The target was a glutaredoxin domain-containing protein from Bacillales.

Target sequence: MKVQMLTKDGCPKCTQLKMFLEMGLGDKYKEDIEVIHKAEKPEKYDELVALHSLQTAPVLICGDEVLMNTDPMKAEEFLRTRLGK

Starting binder: EKLREELVDEVLEKLEERDFDVSEAQVAQVREWVSEILEEFEEIKKEFKSSDDKDAFKSAAFDLFDEAEKDVDDPEGRQILMAVFFVILRRLLN

The predicted pose of the binder on its target:
């Protein structure tokens, strides 16, 4: 999977992004995104937070590129331009 | 009428995929919001029909969502609203 999504419970922006990806974009990027939930994968989550000096959630990561402002329009642009679809 | 029924069915299917136990009241809420939001999107679409500018349409549609979300205080209701909005948005842009 080329893109990683960091997410957590109790996070309205995380819920919005997840719903947008599932319902607004359907299955388009479903196989391209690895979901890294803080409660389910805490060690991986913390590793990525440290690696990229992350301050907020949710976040989309593609290689060395990080999107911290995951408004639906910005998230779609990030995915489309980096995945070529 | 046919599109409205298709949208309602799709929203309910997506809500069930998220393990929502959709009550009769929530089905009625979905139907009401589908009708209202679809009507709003058609009005926005009239303003942009000459350009095929999907980015401008998306921006106007998300402004509509931001305003509608202010009237919904409960988390479950907001998720239902999001489901309706995102399903309609995807169907109208594709």
């Amino acid at each position: 999977m080329k893109v990683q999504m960091l997410t957590k419970d109790g996070c309205p922006k995380c819920t919005q992004l997840k719903m947008f990806l599932e319902m607004g974009l359907g299955d388009k990027y479903k196989e391209d995104i690895e979901v890294i939930h803080k409660a389910e994968k805490p060690e991986k989550y913390d590793e990525l937070v440290a690696l990229h000096s992350l301050q907020t959630a949710p976040v989309l990561i593609c290689g060395d590129e990080v999107l911290m402002n995951t408004d639906p329009m910005k998230a779609e642009e990030f995915l489309r331009t980096r995945l070529g679809k | 009428e046919k599109l409205r029924e298709e949208l309602v069915d799709e929203v309910l299917e997506k809500l069930e995929e998220r393990d929502f136990d959709v009550s009769e009241a929530q089905v009625a809420q979905v139907r009401e919001w589908v009708s209202e939001i679809l009507e709003e999107f058609e009005e926005i679409k009239k303003e942009f029909k000459s350009s095929d500018d999907k980015d401008a349409f998306k921006s106007a549609a998300f402004d509509l969502f931001d305003e509608a979300e202010k009237d919904v205080d409960d988390p479950e209701g907001r998720q239902i609203l999001m489901a309706v909005f995102f399903v309609i948005l995807r169907r109208l842009l594709n």

Every structure and outcome here was computed, and none rests on a binding measurement.

## Step 1: R18M+A56G+F62M+Q79L

In the starting binder, the first reference, Arg18 formed a salt bridge with target Glu22 and touched Met19 and Met23. Phe62 lay against target Pro72 and Met73, Gln79 met Thr15 and Met19, and Ala56 had no lasting contact.

The predicted outcome was a loss of binding. Met18 kept both methionine contacts but not the salt bridge, Met62 lost target Met73, and Leu79 lost target Thr15. These losses probably outweighed any relief from removing a positive charge near target Lys18.

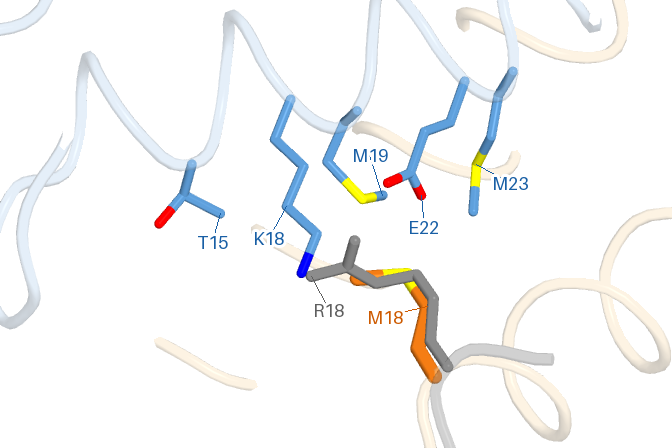
R18M near target Lys18, Met19, Glu22 and Met23, with the old side chain gray, the new one orange and target residues blue. These views use one predicted model apiece and draw its polar contacts as dashes; some don't hold up in repeat predictions, and the text doesn't count them.

## Step 2: K58M+F65M+A68Y+M82F

Binder Lys58 touched target Met73, Phe65 grazed Gln16, and Met82 rested on Gln16 and Met19. Ala68 had no stable contact.

The modeled complex suggested tighter binding, and this design became the reference. Met58 added target Phe20, while Met65, Phe82 and the unchanged Phe86 all met target Gln16. Binder Arg90 lost its hydrogen bond to the target Met23 backbone. Broader nonpolar packing may have helped, though no single substitution could be credited.

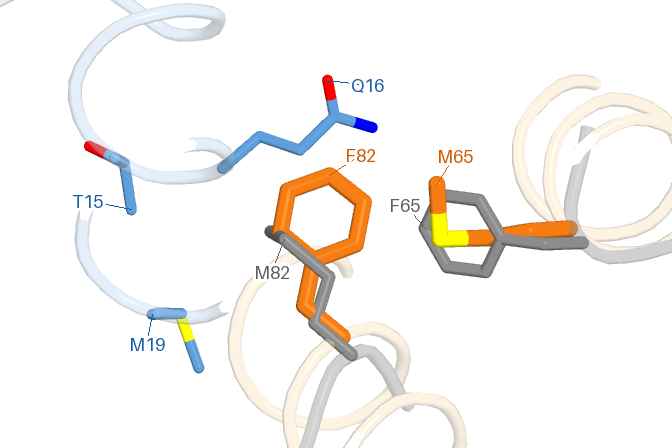
M82F and F65M beside target Thr15, Gln16 and Met19.

## Step 3: V11A+A83G

Binder Ala83, in helix 4, sat against target Met23, while Val11 had no persistent target contact.

With both side chains trimmed, the binder was predicted to fall far short of the reference. No reliable pose emerged, and lost packing at either position could have been responsible.

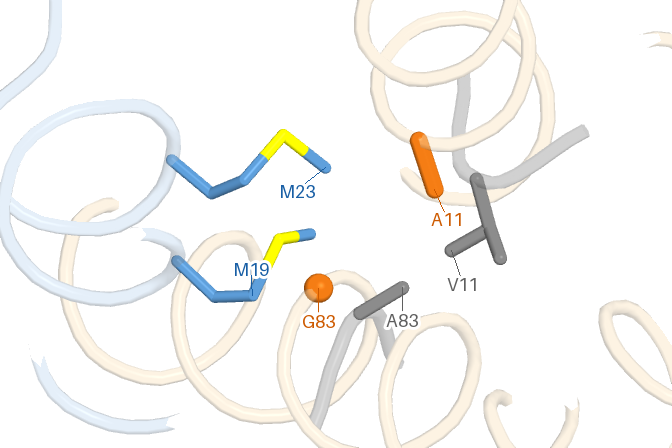
A83G and V11A, shown with target Met19 and Met23.

## Step 4: A83G

This substitution alone removed the methyl group that binder Ala83 placed against target Met23.

The computed result was a large loss of binding. Gly83 only brushed target Met19 and Met23. Although Phe82 gained target Thr15, Arg18 lost Met23, Met58 lost Phe20 and Ser59 lost Met73. The methyl probably helped seat the whole interface, and glycine may also have destabilized the helix.

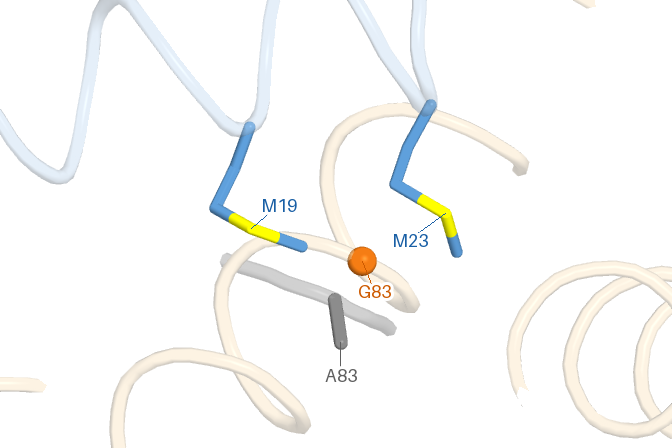
A83G next to target Met19 and Met23.

## Step 5: K14Y

Binder Lys14, in helix 1, lay along target Met23.

Modeling pointed to much looser binding than the reference and gave no dependable pose. Lysine can offer its flexible hydrocarbon stem while keeping its charge in water, and a rigid ring may not have fitted the same space.

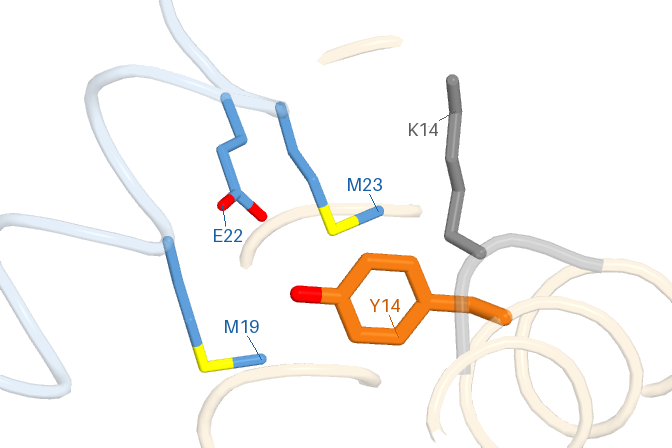
K14Y near target Met19, Glu22 and Met23.

## Step 6: R90Y

Binder Arg90, near the end of helix 4, touched target Gly24.

With R90Y in place, the binder appeared to roughly match the reference in predicted binding. Tyr90 spread over target Gly24, Leu25 and Gly26, while Gln79 lost target Thr15. The added contact at this edge apparently brought no net benefit, and Arg90 stayed.

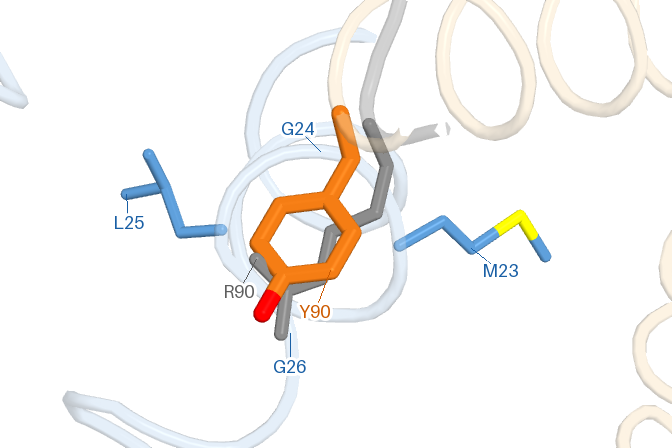
R90Y with target Met23, Gly24, Leu25 and Gly26.

## Step 7: S59K+Q79L+F82M+F86N

Binder Ser59 touched target Met73, Gln79 met Thr15 and Met19, and Phe82 met Gln16 and Met19. Phe86 spanned target Gln16, Met19, Phe20 and Met23.

The predicted outcome was a steep drop in binding, with no credible pose. A small polar asparagine replacing the central ring was a plausible cause, although it was not tested alone.

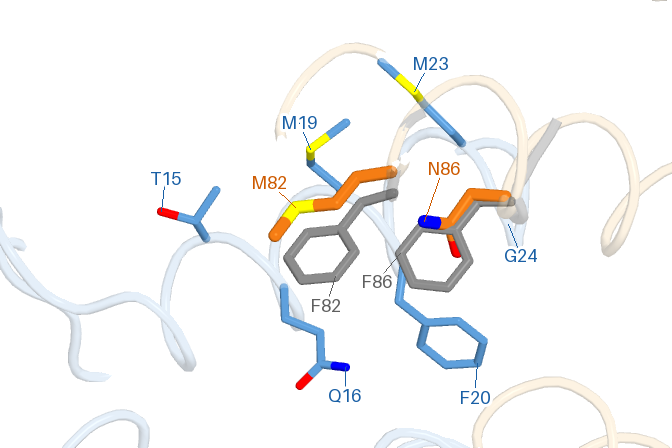
F86N and F82M facing target Gln16, Met19, Phe20 and Met23.

## Step 8: M65E+L89N

Binder Met65 rested on target Gln16, and Leu89 lightly touched Phe20.

The model suggested a far looser association and could not place the binder with confidence. Both substitutions put polar groups where hydrophobic side chains had been, which may have disturbed the interface or the binder's own packing.

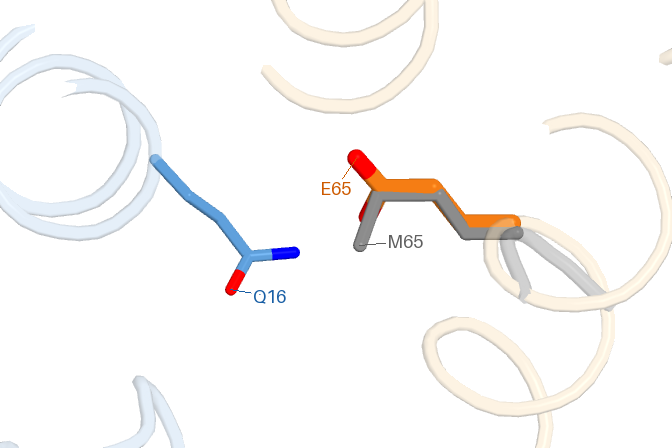
M65E, overlaid on the reference pose, beside target Gln16.

## Step 9: V8I+M65F+D73S+Q79I

Binder Met65 contacted target Gln16, and Gln79 contacted Thr15 and Met19. Val8 and the loop residue Asp73 had no regular target partner.

This variant was predicted to bind about as well as the reference, which was retained. Phe65 only skimmed target Gln16, Ile79 kept just Met19, and Met58 lost Phe20, while Arg90 gained Met23. Positions 65 and 79 thus seemed to allow some variation.

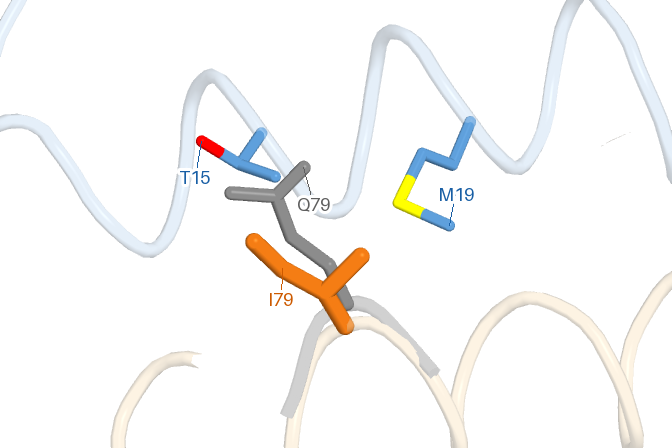
Q79I beside target Thr15 and Met19.

## Step 10: R18H+D55N+F86W+R90P

Binder Arg18 paired with target Glu22 and touched Met19 and Met23. Asp55 grazed target Met73, Phe86 covered Gln16, Met19, Phe20 and Met23, and Arg90 met Gly24.

The computed outcome was a major loss of binding, and the pose was uncertain. Proline could have broken helix 4, tryptophan could have crowded the center, and histidine was unlikely to sustain the salt bridge.

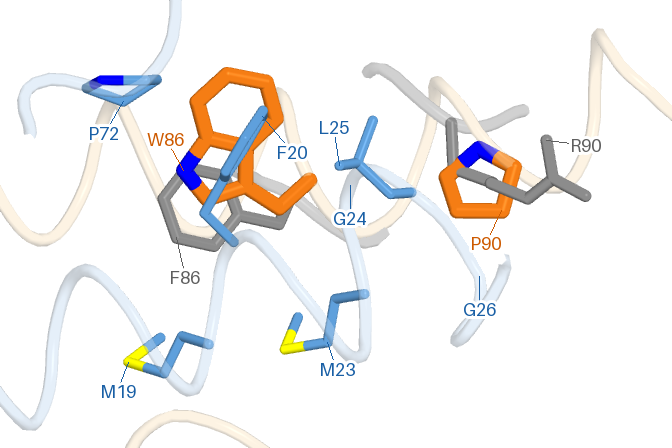
F86W and R90P near target Met19, Phe20, Met23 and Gly24.

## Step 11: L89D

Binder Leu89, in helix 4, made only glancing contact with target Phe20.

Modeling indicated that L89D greatly loosened binding, leaving no trustworthy pose. So slight a contact did not explain the effect. As with Asn89 earlier, a short polar side chain may have been poorly accommodated in hydrophobic surroundings, or may have weakened the helix.

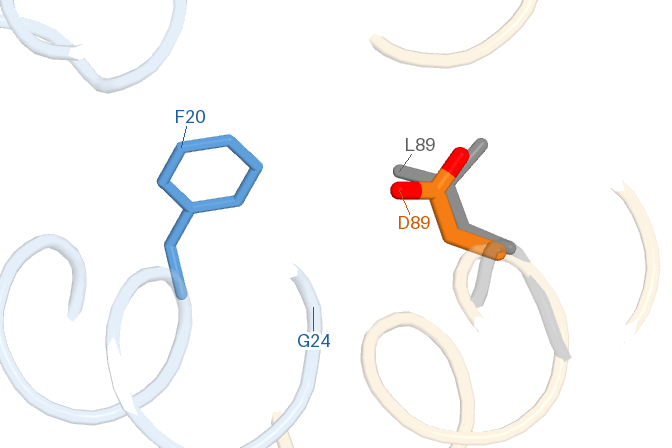
L89D, overlaid on the reference pose, with target Phe20 and Gly24.

## Step 12: A83V

This substitution put a branched side chain where binder Ala83 met target Met23.

With A83V in place, the binder was predicted to underperform the reference badly, and it found no convincing pose. Together with the glycine result, this suggested a snug space that one methyl group filled and valine overfilled.

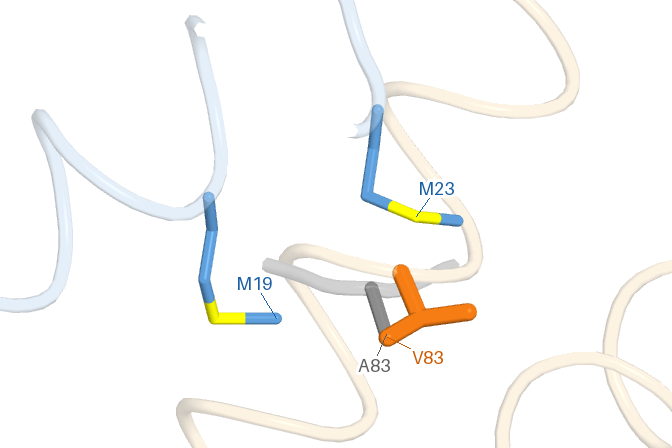
A83V against target Met19 and Met23.

## Step 13: K14R+Q79M+F82A+F86H

Binder Lys14 touched target Met23, and Gln79 touched Thr15 and Met19. Phe82 and Phe86 shared target Gln16 and Met19, with Phe86 also reaching Phe20 and Met23.

The predicted result was much weaker binding, without a reliable pose. Removing one ring and making the other polar probably stripped away much of the hydrophobic contact, though the four effects could not be separated.

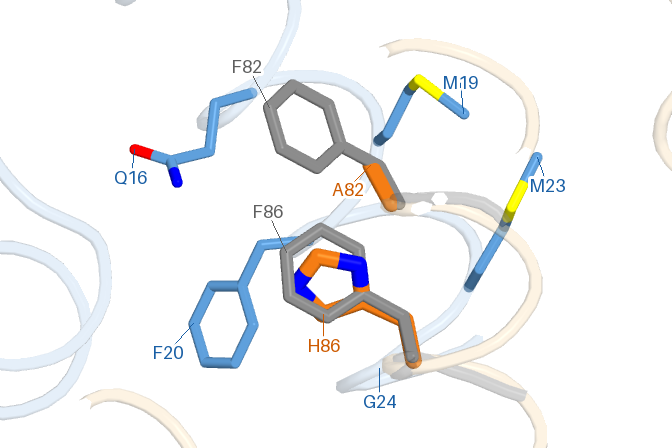
F86H and F82A, overlaid on the reference pose, with target Gln16, Met19, Phe20 and Met23.

## Step 14: K14L+R18T+E69M+R90N

Binder Lys14 and Arg18 both lay on target Met23, and Arg18 also met Met19 and paired with Glu22. Glu69 brushed target Gln16, and Arg90 touched Gly24.

The model suggested sharply looser binding and settled on no clear pose. Three long basic side chains had been shortened together, perhaps exposing target Met23 and leaving Glu22 unpaired.

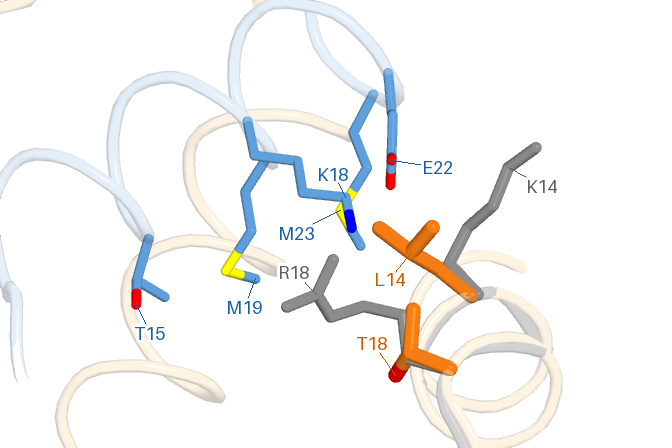
R18T and K14L, overlaid on the reference pose, near target Met19, Glu22 and Met23.

## Step 15: F62Y+M65L+A83N+F86L

Binder Phe62 contacted target Phe20, Pro72 and Met73, and Met65 met Gln16. Ala83 sat on target Met23, next to Phe86 and its broad contact with Gln16, Met19, Phe20 and Met23.

The variant was predicted to trail the reference by a wide margin, with no dependable pose. Asn83 fitted the pattern of a site that favored alanine, but losing the Phe86 ring could also have contributed.

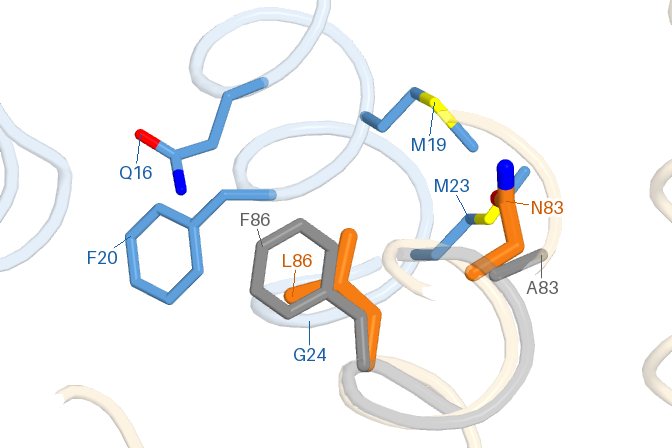
F86L and A83N, overlaid on the reference pose, facing target Met19, Phe20 and Met23.

## Step 16: F82W

Binder Phe82, in helix 4, rested on target Gln16 and Met19.

The predicted outcome was a gain in binding, and this design became the reference. Trp82 kept both contacts and extended to target Thr15, while Met65 lost target Gln16. The larger ring probably covered this stretch of the target helix more fully.

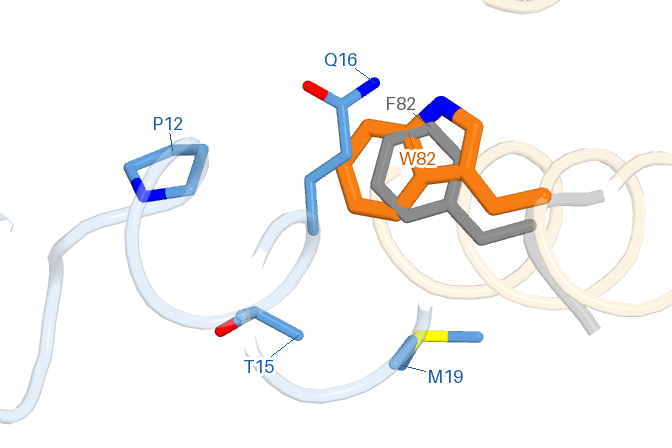
F82W beside target Pro12, Thr15, Gln16 and Met19.

## Step 17: E1S+I88A

Neither binder Glu1, at the chain's start, nor Ile88, in helix 4, had a lasting target contact.

The modeled complex suggested tighter binding, and both substitutions were carried into the reference. Ser1 and Ala88 made no lasting contact either, so the contacts left the gain unexplained.

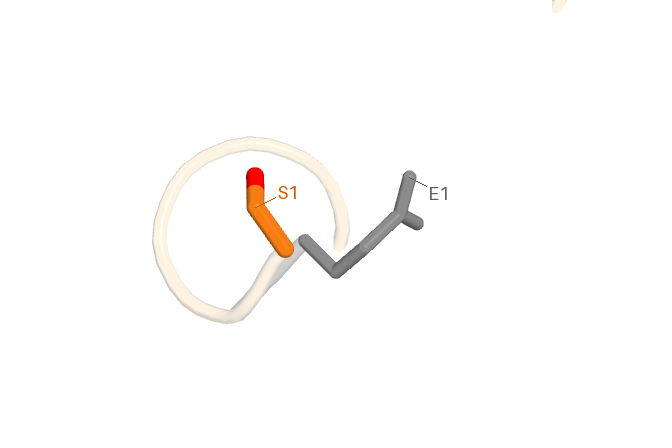
E1S, with no target residue close enough to be drawn.

## Step 18: R18K+F62Y+Q79L+A83F

Binder Arg18 lay on target Met19 and Met23, close to the like-charged target Lys18. Phe62 met target Phe20, Pro72 and Met73, Gln79 met Thr15 and Met19, and Ala83 met Met23.

With these substitutions, predicted binding fell far below the reference, and no credible pose remained. Phenylalanine at position 83, where even valine had seemed too large, was the likeliest cause, though it was not isolated.

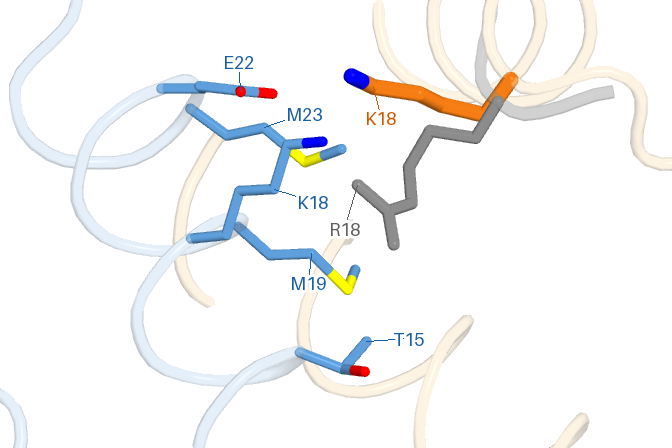
R18K, overlaid on the reference pose, near target Lys18, Met19, Glu22 and Met23.

## The final design

The best design came from step 17 and carried E1S+K58M+F65M+A68Y+M82W+I88A. It was predicted to bind far better than the starting binder, with a confidently modeled interface.

Final binder: SKLREELVDEVLEKLEERDFDVSEAQVAQVREWVSEILEEFEEIKKEFKSSDDKDAFMSAAFDLMDEYEKDVDDPEGRQILWAVFFVALRRLLN

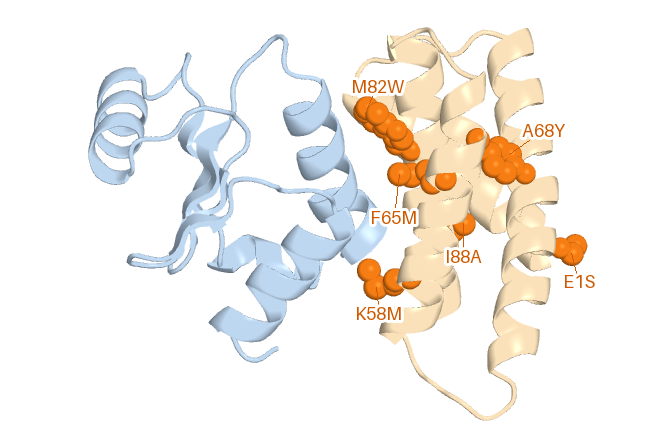
The whole final complex, with the target pale blue, the binder pale orange and side chains that differ from the start as orange spheres.

## What the target wanted

The predictions favored hydrophobic cover over target Met19, Phe20 and Met23, chiefly from binder helix 4. Position 82 did best with tryptophan against target Gln16 and Met19, and position 83 with alanine against Met23. Every variant replacing Phe86 fared far worse, although it was never changed alone.

Long, flexible Lys14 and Arg18 flanked target Met23. On helix 3, Met58, Ser59 and Phe62 covered target Met73, with Phe62 also reaching Phe20 and Pro72, and Asp55 formed a salt bridge with target Arg80 in the final model. Positions 65, 79 and 90 seemed more tolerant.

The clearest things to avoid, according to the predictions, were shrinking or enlarging binder Ala83, tyrosine at position 14, and a short polar or acidic side chain in place of Leu89, despite its slight contact with the target.